Interviewer: How does a small helical protein grip a surface that mixes exposed charges with small nonpolar side chains? Charges need partners to make up for the water they lose, while shallow greasy patches need a close fit. That is the problem posed by this site on the antibiotic biosynthesis monooxygenase from Diaphorobacter aerolatus.

The target sequence is: MPAASPQFVVSQDAKRAHSATTVLVQFQVRTESREAFAKLMQSVKLNLPQVPGCLEASVFISEGQPLRYVLVEQWESAARHAAHVRALQDSGEWRAIEQHLDGAPTVEYLLEQ

The starting minibinder, 81 residues long, is: MLTDAAKTRNLFIYASAAFGEFAYFKKAGDKKKKERDKRYFLKLFKQFLKLFKKMKKEGEVEEGDKERLAELKKALKIVLQ

This is the structural model for those sequences.
Amino acid sequence: MPAASPQFVVSQDAKRAHSATTVLVQFQVRTESREAFAKLMQSVKLNLPQVPGCLEASVFISEGQPLRYVLVEQWESAARHAAHVRALQDSGEWRAIEQHLDGAPTVEYLLEQ
Amino acid sequence: MLTDAAKTRNLFIYASAAFGEFAYFKKAGDKKKKERDKRYFLKLFKQFLKLFKKMKKEGEVEEGDKERLAELKKALKIVLQ
Repeated sequence: MPAASPQFVVSQDAKRAHSATTVLVQFQVRTESREAFAKLMQSVKLNLPQVPGCLEASVFISEGQPLRYVLVEQWESAARHAAHVRALQDSGEWRAIEQHLDGAPTVEYLLEQ
Repeated sequence: MLTDAAKTRNLFIYASAAFGEFAYFKKAGDKKKKERDKRYFLKLFKQFLKLFKKMKKEGEVEEGDKERLAELKKALKIVLQ
């Protein structure tokens, strides 16, 4: 999610916003944050499946770009994922993630073919 | 580590989202998903209320917390209709 507009992503298709979805999240991590971010992502991997509406989550590092993280998440709906992002923003946890990044995170809702 | 206040706000956000989904599927006539989201809401409301009562006992409830409780009670009334 861009930090400014979580509802922007959810509003493109009202029916789809309420359907099960796969979410792709990518982080480009600053070199000096490598170790701290790895620990943070270990915590996220354990905690994310406990979030209401989250069905499954996997955390990957790009083999060729080890500071690029990719999260593949299954959610009951995009609206539920957006609520999770809002909760992270409210608690300060989203800002804590952003402090480690070399650019904005990307969030993409995926359609299975 | 989240404070009780932050946890309570998170529970409000999640409960509100569950209520929104409940209302959507109720209107859409999807009884299965409506009941799923009713269960989410009830579970989250119970957790919210438990934490709210703990905070009240400790003198830590603020005006915003009372407003969130009032909104969730309004939603609860609708969910239980």

Designer: Every structure and binding outcome here is computed, not measured. The binder's first helix lies along the target's Ala83, Arg86, Ala87 and Asp90 and reaches its His18. The second faces the target's Pro52, Glu76 and Arg80. Each step mutates the template, meaning the best design so far, and is compared with it.

Interviewer: If you try Tyr14 to Ala in the binder's first helix, what do you anticipate?

Designer: A large decline in predicted binding. Tyr14 rests against the target's Val51, Pro52 and Ala87 and hydrogen-bonds to its His84. A methyl group probably cannot span that patch, and no reliable complex emerges. Tyr14 stays.

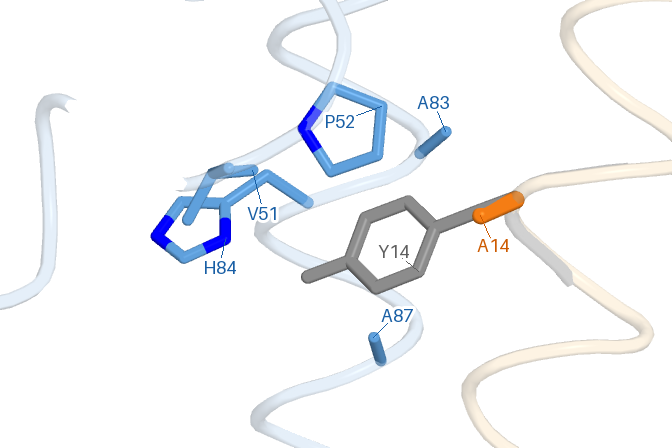
Tyr14 to Ala, overlaid on the template's pose near Val51, Pro52 and His84, with the old side chain gray, the new one orange and target residues blue. In every panel, a dashed line is a polar contact in that particular model; the text goes by what most predictions agree on, which may be fewer bonds.

Interviewer: Explain what Glu21 to Ala with Leu44 to Phe does.

Designer: The pair severely impairs predicted binding. Glu21 hydrogen-bonds to the target's His18 and Ser77, which alanine's side chain cannot do, while Leu44 touches the target's Pro52, where phenylalanine adds bulk. The binder's placement becomes uncertain, and either mutation could be responsible. Both are dropped.

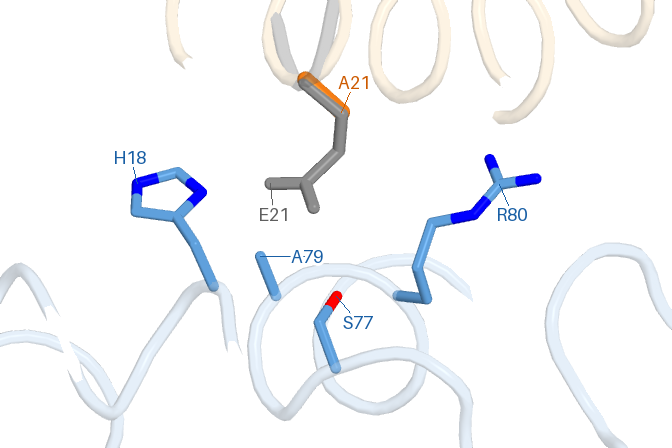
Glu21 to Ala, overlaid on the template's pose near His18, Ser77 and Arg80.

Interviewer: Your verdict on Asn10 to Thr: help, hindrance or neither?

Designer: A predicted help, and it joins the template. Both side chains touch the target's Ala87, so the contacts don't explain the gain. Threonine's methyl group may suit that nonpolar neighbor better than an amide does.

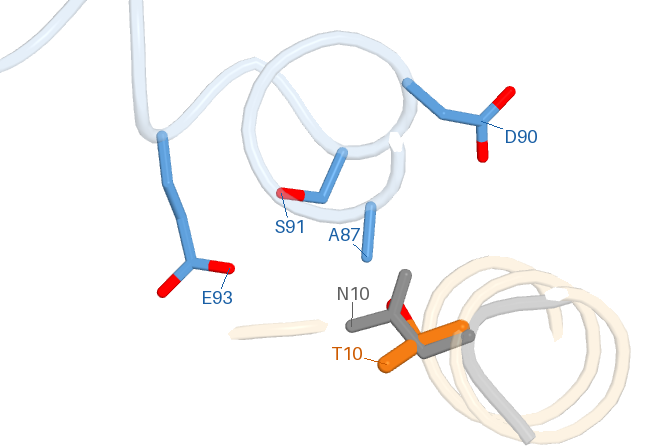
Asn10 to Thr, with the target's Ala87, Asp90 and Ser91.

Interviewer: What would you expect from Arg36 to Met with Tyr40 to Phe, in the second helix?

Designer: A decline in modelled binding, so neither is kept. Arg36 forms a salt bridge with the target's Glu76, and Tyr40 hydrogen-bonds to it. Methionine only grazes Glu76. Phenylalanine still lies against the target's Glu76 and Arg80, but lacks the hydroxyl and loses touch with its Pro52. Together they probably leave the carboxylate short of polar partners.

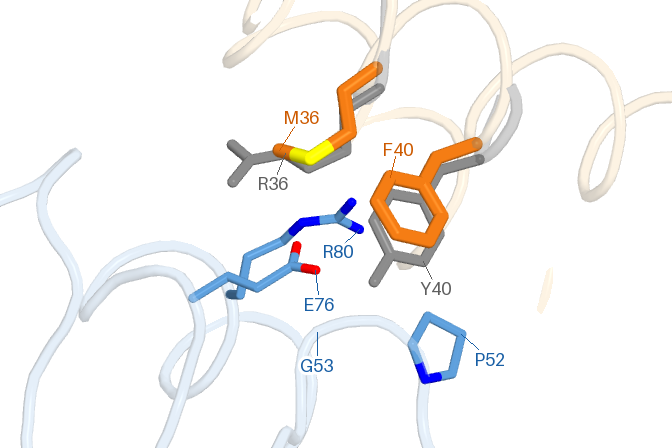
Tyr40 to Phe and Arg36 to Met, with the target's Pro52, Glu76 and Arg80.

Interviewer: What do the binder's Ile13 to Met and Ala18 to Lys do together?

Designer: They sharply impair predicted binding, leaving no dependable arrangement, and are discarded. Ile13 nestles among the target's Ala83, Arg86, Ala87 and Asp90, where flexible methionine might fit less snugly. Ala18 skims the target's Arg80, so lysine could bring like charges together. I can't separate those effects.

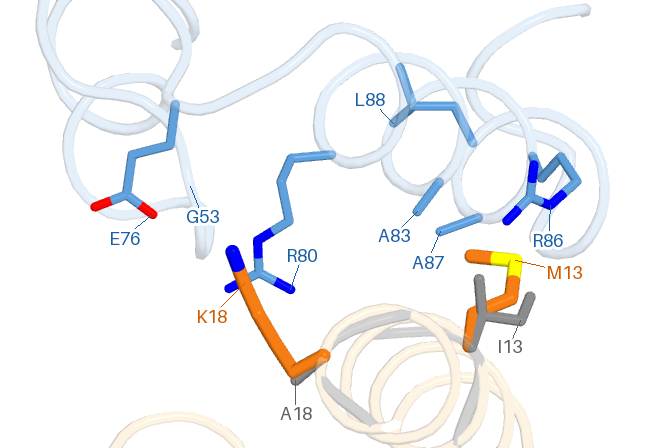
Ile13 to Met and Ala18 to Lys, overlaid on the template's pose near Arg80, Ala83, Arg86 and Ala87.

Interviewer: How do you judge Ala18 to Gln with Glu21 to Arg?

Designer: A major hindrance in the prediction, so the template stands. Arginine replaces an acid that hydrogen-bonds to the target's His18 and Ser77 with a positive charge beside its Arg80. Repulsion is plausible, but glutamine also adds bulk near Arg80, and there is no trustworthy complex to inspect.

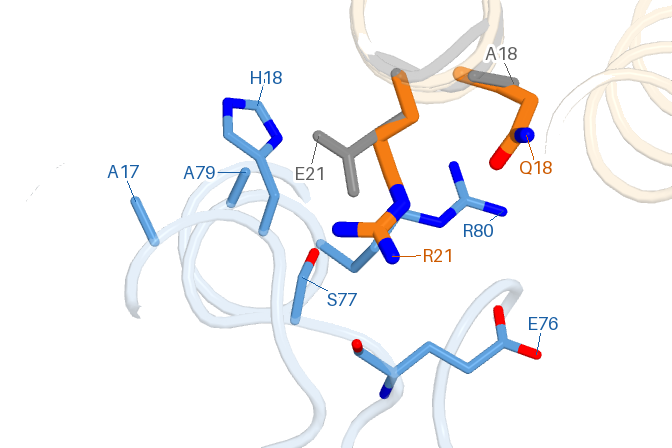
Glu21 to Arg and Ala18 to Gln, overlaid on the template's pose near His18, Ser77 and Arg80.

Interviewer: And if you try Lys34 to Ala?

Designer: I expect an improvement, and it is carried forward. Neither side chain makes a lasting contact with the target, so the interface offers no explanation. Alanine favors helices and might steady this lysine-rich stretch of the second helix.

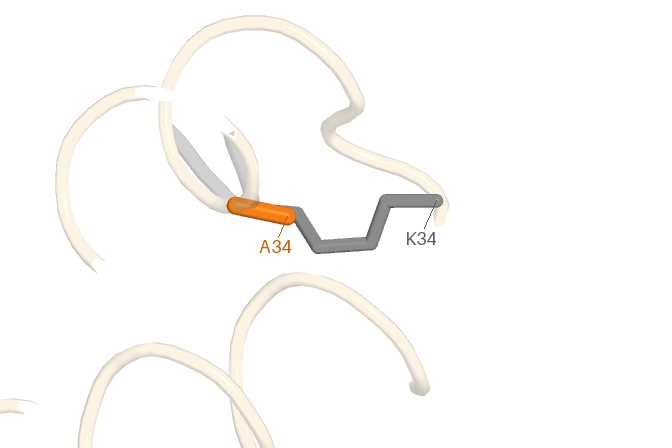
Lys34 to Ala, with no target residue near enough to draw.

Interviewer: Explain the effect of Leu44 to Gln.

Designer: It leaves predicted binding about the same. Glutamine leans on the target's Pro52 as leucine does, which suggests that this contact doesn't require a wholly nonpolar side chain. The template keeps leucine.

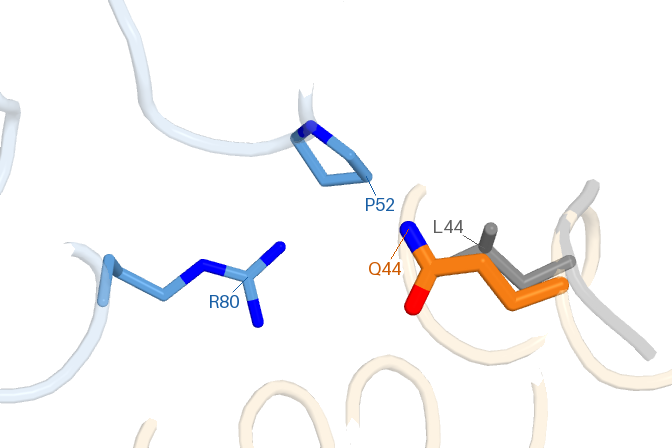
Leu44 to Gln, with the target's Pro52 and Arg80.

Interviewer: Is Tyr14 to Trp with Leu44 to Thr a help, a hindrance or neither?

Designer: A computed help, and both enter the template. Tryptophan keeps the contacts with the target's Val51 and Pro52 but gives up those with its Ala87 and His84, hydrogen bond included. Threonine only brushes Pro52. The broader ring may cover that nonpolar patch better, though neither mutation can take the credit alone.

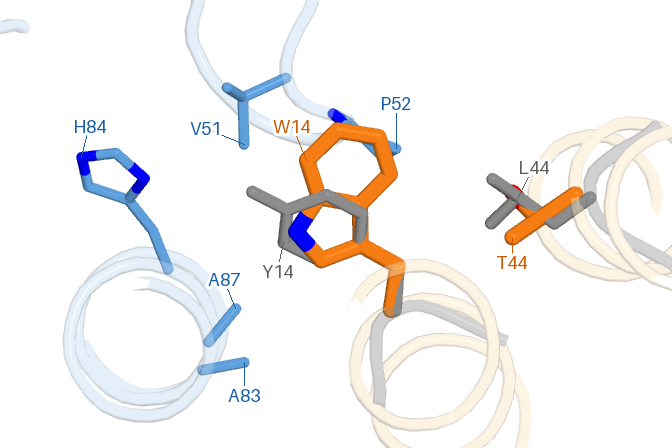
Tyr14 to Trp and Leu44 to Thr, with the target's Val51, Pro52 and His84.

Interviewer: What do you anticipate from the binder's Ala18 to Asp?

Designer: Essentially no change in predicted binding, so alanine remains. Aspartate turns a glancing contact with the target's Arg80 into a salt bridge. However, the binder's Thr10, Ile13 and Glu21 lose their packing against the target's Ala87, Ala83 and His18, respectively. The gain and losses may cancel.

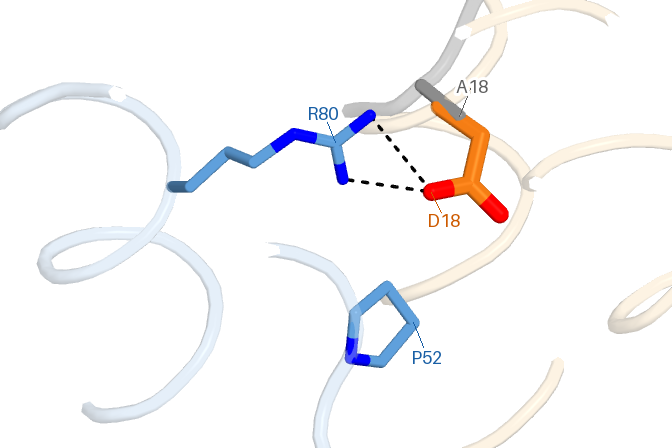
Ala18 to Asp, with the target's Pro52 and Arg80.

Interviewer: What does Tyr40 to Arg do?

Designer: It greatly impairs modelled binding and is set aside. Tyrosine's ring meets the target's Pro52, Glu76 and Arg80 while its hydroxyl bonds to Glu76. Arginine could in principle pair with that acid, but it sacrifices the ring and puts positive charge near Arg80. Perhaps for those reasons, the binder finds no convincing position.

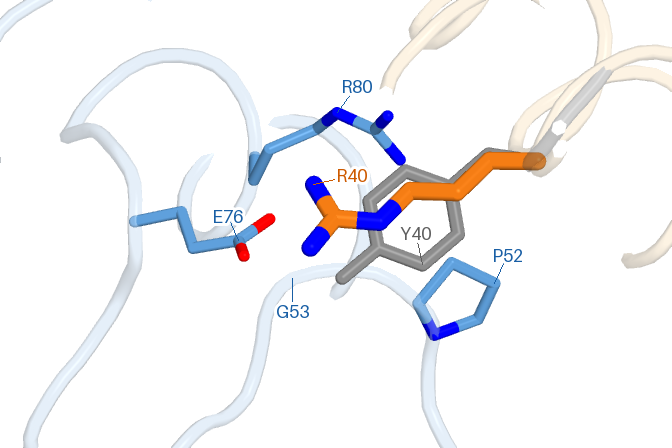
Tyr40 to Arg, overlaid on the template's pose near Pro52, Glu76 and Arg80.

Interviewer: Your verdict on Arg36 to Tyr?

Designer: A large predicted hindrance, so arginine stays. Tyrosine touches and hydrogen-bonds to the target's Glu76, but the salt bridge is gone. The binder's Tyr40 also loses its hold on Glu76, and its Glu21 loses a salt bridge to the target's Arg80. The swap seems to unsettle the surrounding polar network.

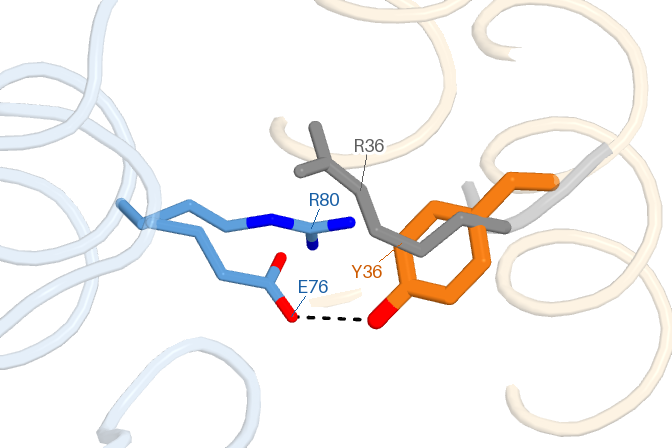
Arg36 to Tyr, with the target's Glu76 and Arg80.

Interviewer: Suppose you try Asp37 to Trp. What outcome do you expect?

Designer: A steep decline in predicted binding, and it isn't adopted. Asp37 sits near the like charge of the target's Glu76, but also forms a salt bridge with its Arg80. Tryptophan removes both interactions and may crowd this polar spot. No well-defined complex results.

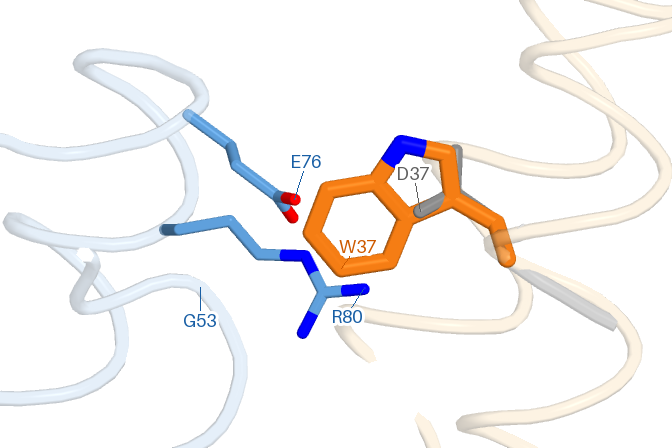
Asp37 to Trp, overlaid on the template's pose near Gly53, Glu76 and Arg80.

Interviewer: Explain what Glu21 to Tyr does.

Designer: It badly impairs computed binding, so glutamate stays. The hydrogen bonds to the target's His18 and Ser77 vanish, along with the salt bridge to its Arg80. The binder sits differently, with tyrosine against the target's Pro6 and Ala83. This lone mutation suggests that the carboxylate helps fix the binder's position.

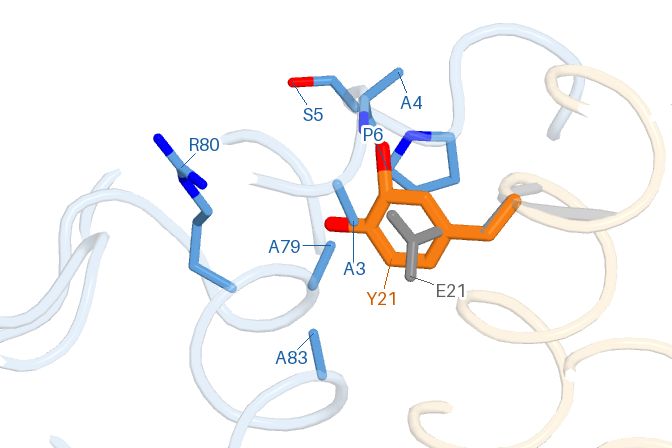
Glu21 to Tyr, with the old binder overlaid on the new pose near Pro6, Arg80 and Ala83.

Interviewer: Arg9 to Ala with Arg36 to Thr: help, hindrance or neither?

Designer: A severe hindrance by prediction, and neither is retained. Arg9 pairs with the target's Asp90, and Arg36 with its Glu76. The short, neutral replacements can form no salt bridges, and the docking becomes unreliable. How much Arg9 matters by itself remains unclear.

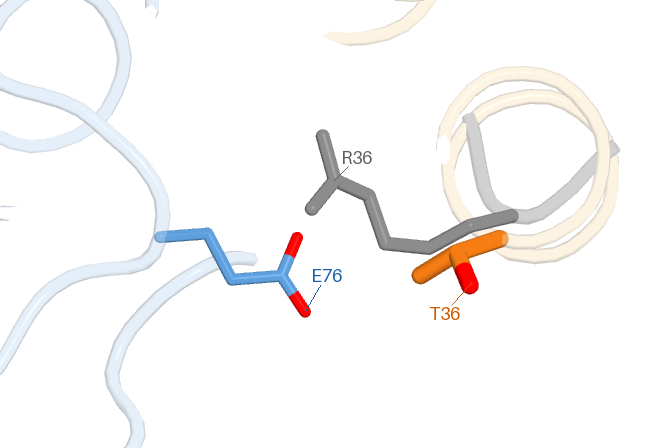
Arg36 to Thr, with the target's Glu76.

Interviewer: What would you anticipate from Arg36 to Gln with Asp37 to Glu?

Designer: A large decline in modelled binding, leaving the template unchanged. Glutamine offers the target's Glu76 a hydrogen bond in place of a salt bridge. Glu37 still pairs with the target's Arg80 and still lies near Glu76. Elsewhere, the binder's Glu21 loses its bonds to the target's Ser77 and Arg80, and its Tyr24 leaves the target's Ala14. Losing the positive charge would fit the other results at position 36, though the longer acid may contribute.

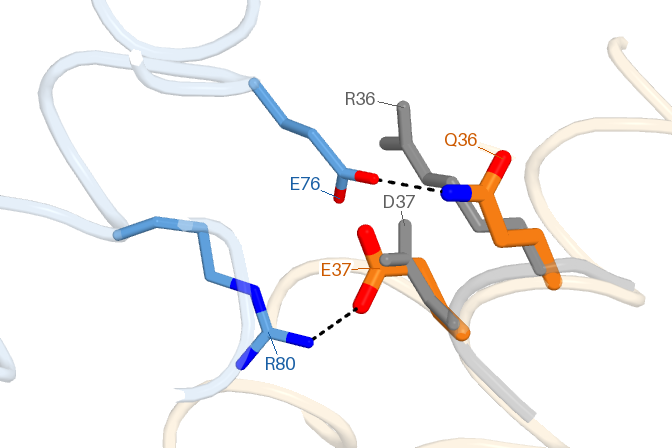
Asp37 to Glu and Arg36 to Gln, with the target's Glu76 and Arg80.

Interviewer: Which design comes out best overall?

Designer: The one carrying Asn10 to Thr, Tyr14 to Trp, Lys34 to Ala and Leu44 to Thr. It is predicted to bind far better than the start, with a confidently modelled interface.

Its sequence is: MLTDAAKTRTLFIWASAAFGEFAYFKKAGDKKKAERDKRYFLKTFKQFLKLFKKMKKEGEVEEGDKERLAELKKALKIVLQ

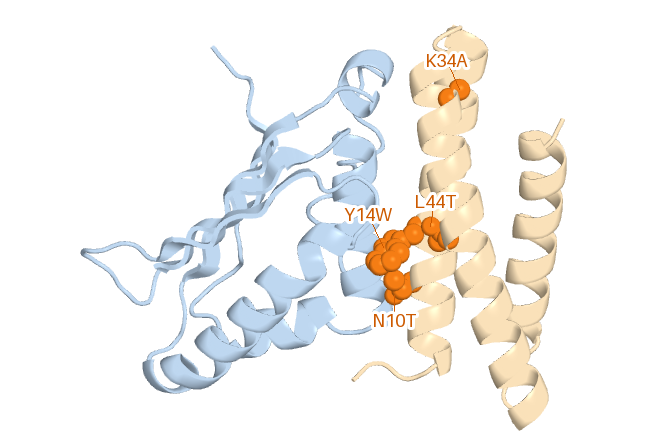
The final complex, with the target pale blue, the binder pale orange and side chains that differ from the start as orange spheres.

Interviewer: So what does this target want from a binder?

Designer: The predictions favor a polar network around the target's Glu76 and Arg80. The binder's Arg36 and Tyr40 give Glu76 a positive charge and a hydroxyl. Its Glu21 and Asp37 give Arg80 acidic partners, with Glu21 also bonding to the target's His18 and Ser77.

They also favor a large aromatic at binder position 14, over the target's Val51 and Pro52, and threonine over asparagine at 10, beside the target's Ala87. The binder's Ile13 against that same target helix and Arg9 against Asp90 look worth keeping, though neither is changed alone. Position 44 accepts some polar side chains, and alanine is preferred to lysine at 34, away from the interface.

The predictions argue against shrinking position 14 to alanine, removing the charge at 21, 36 or 37, or swapping the ring at 40 for arginine. An extra salt bridge, as at binder position 18, need not improve predicted binding when packing is lost elsewhere.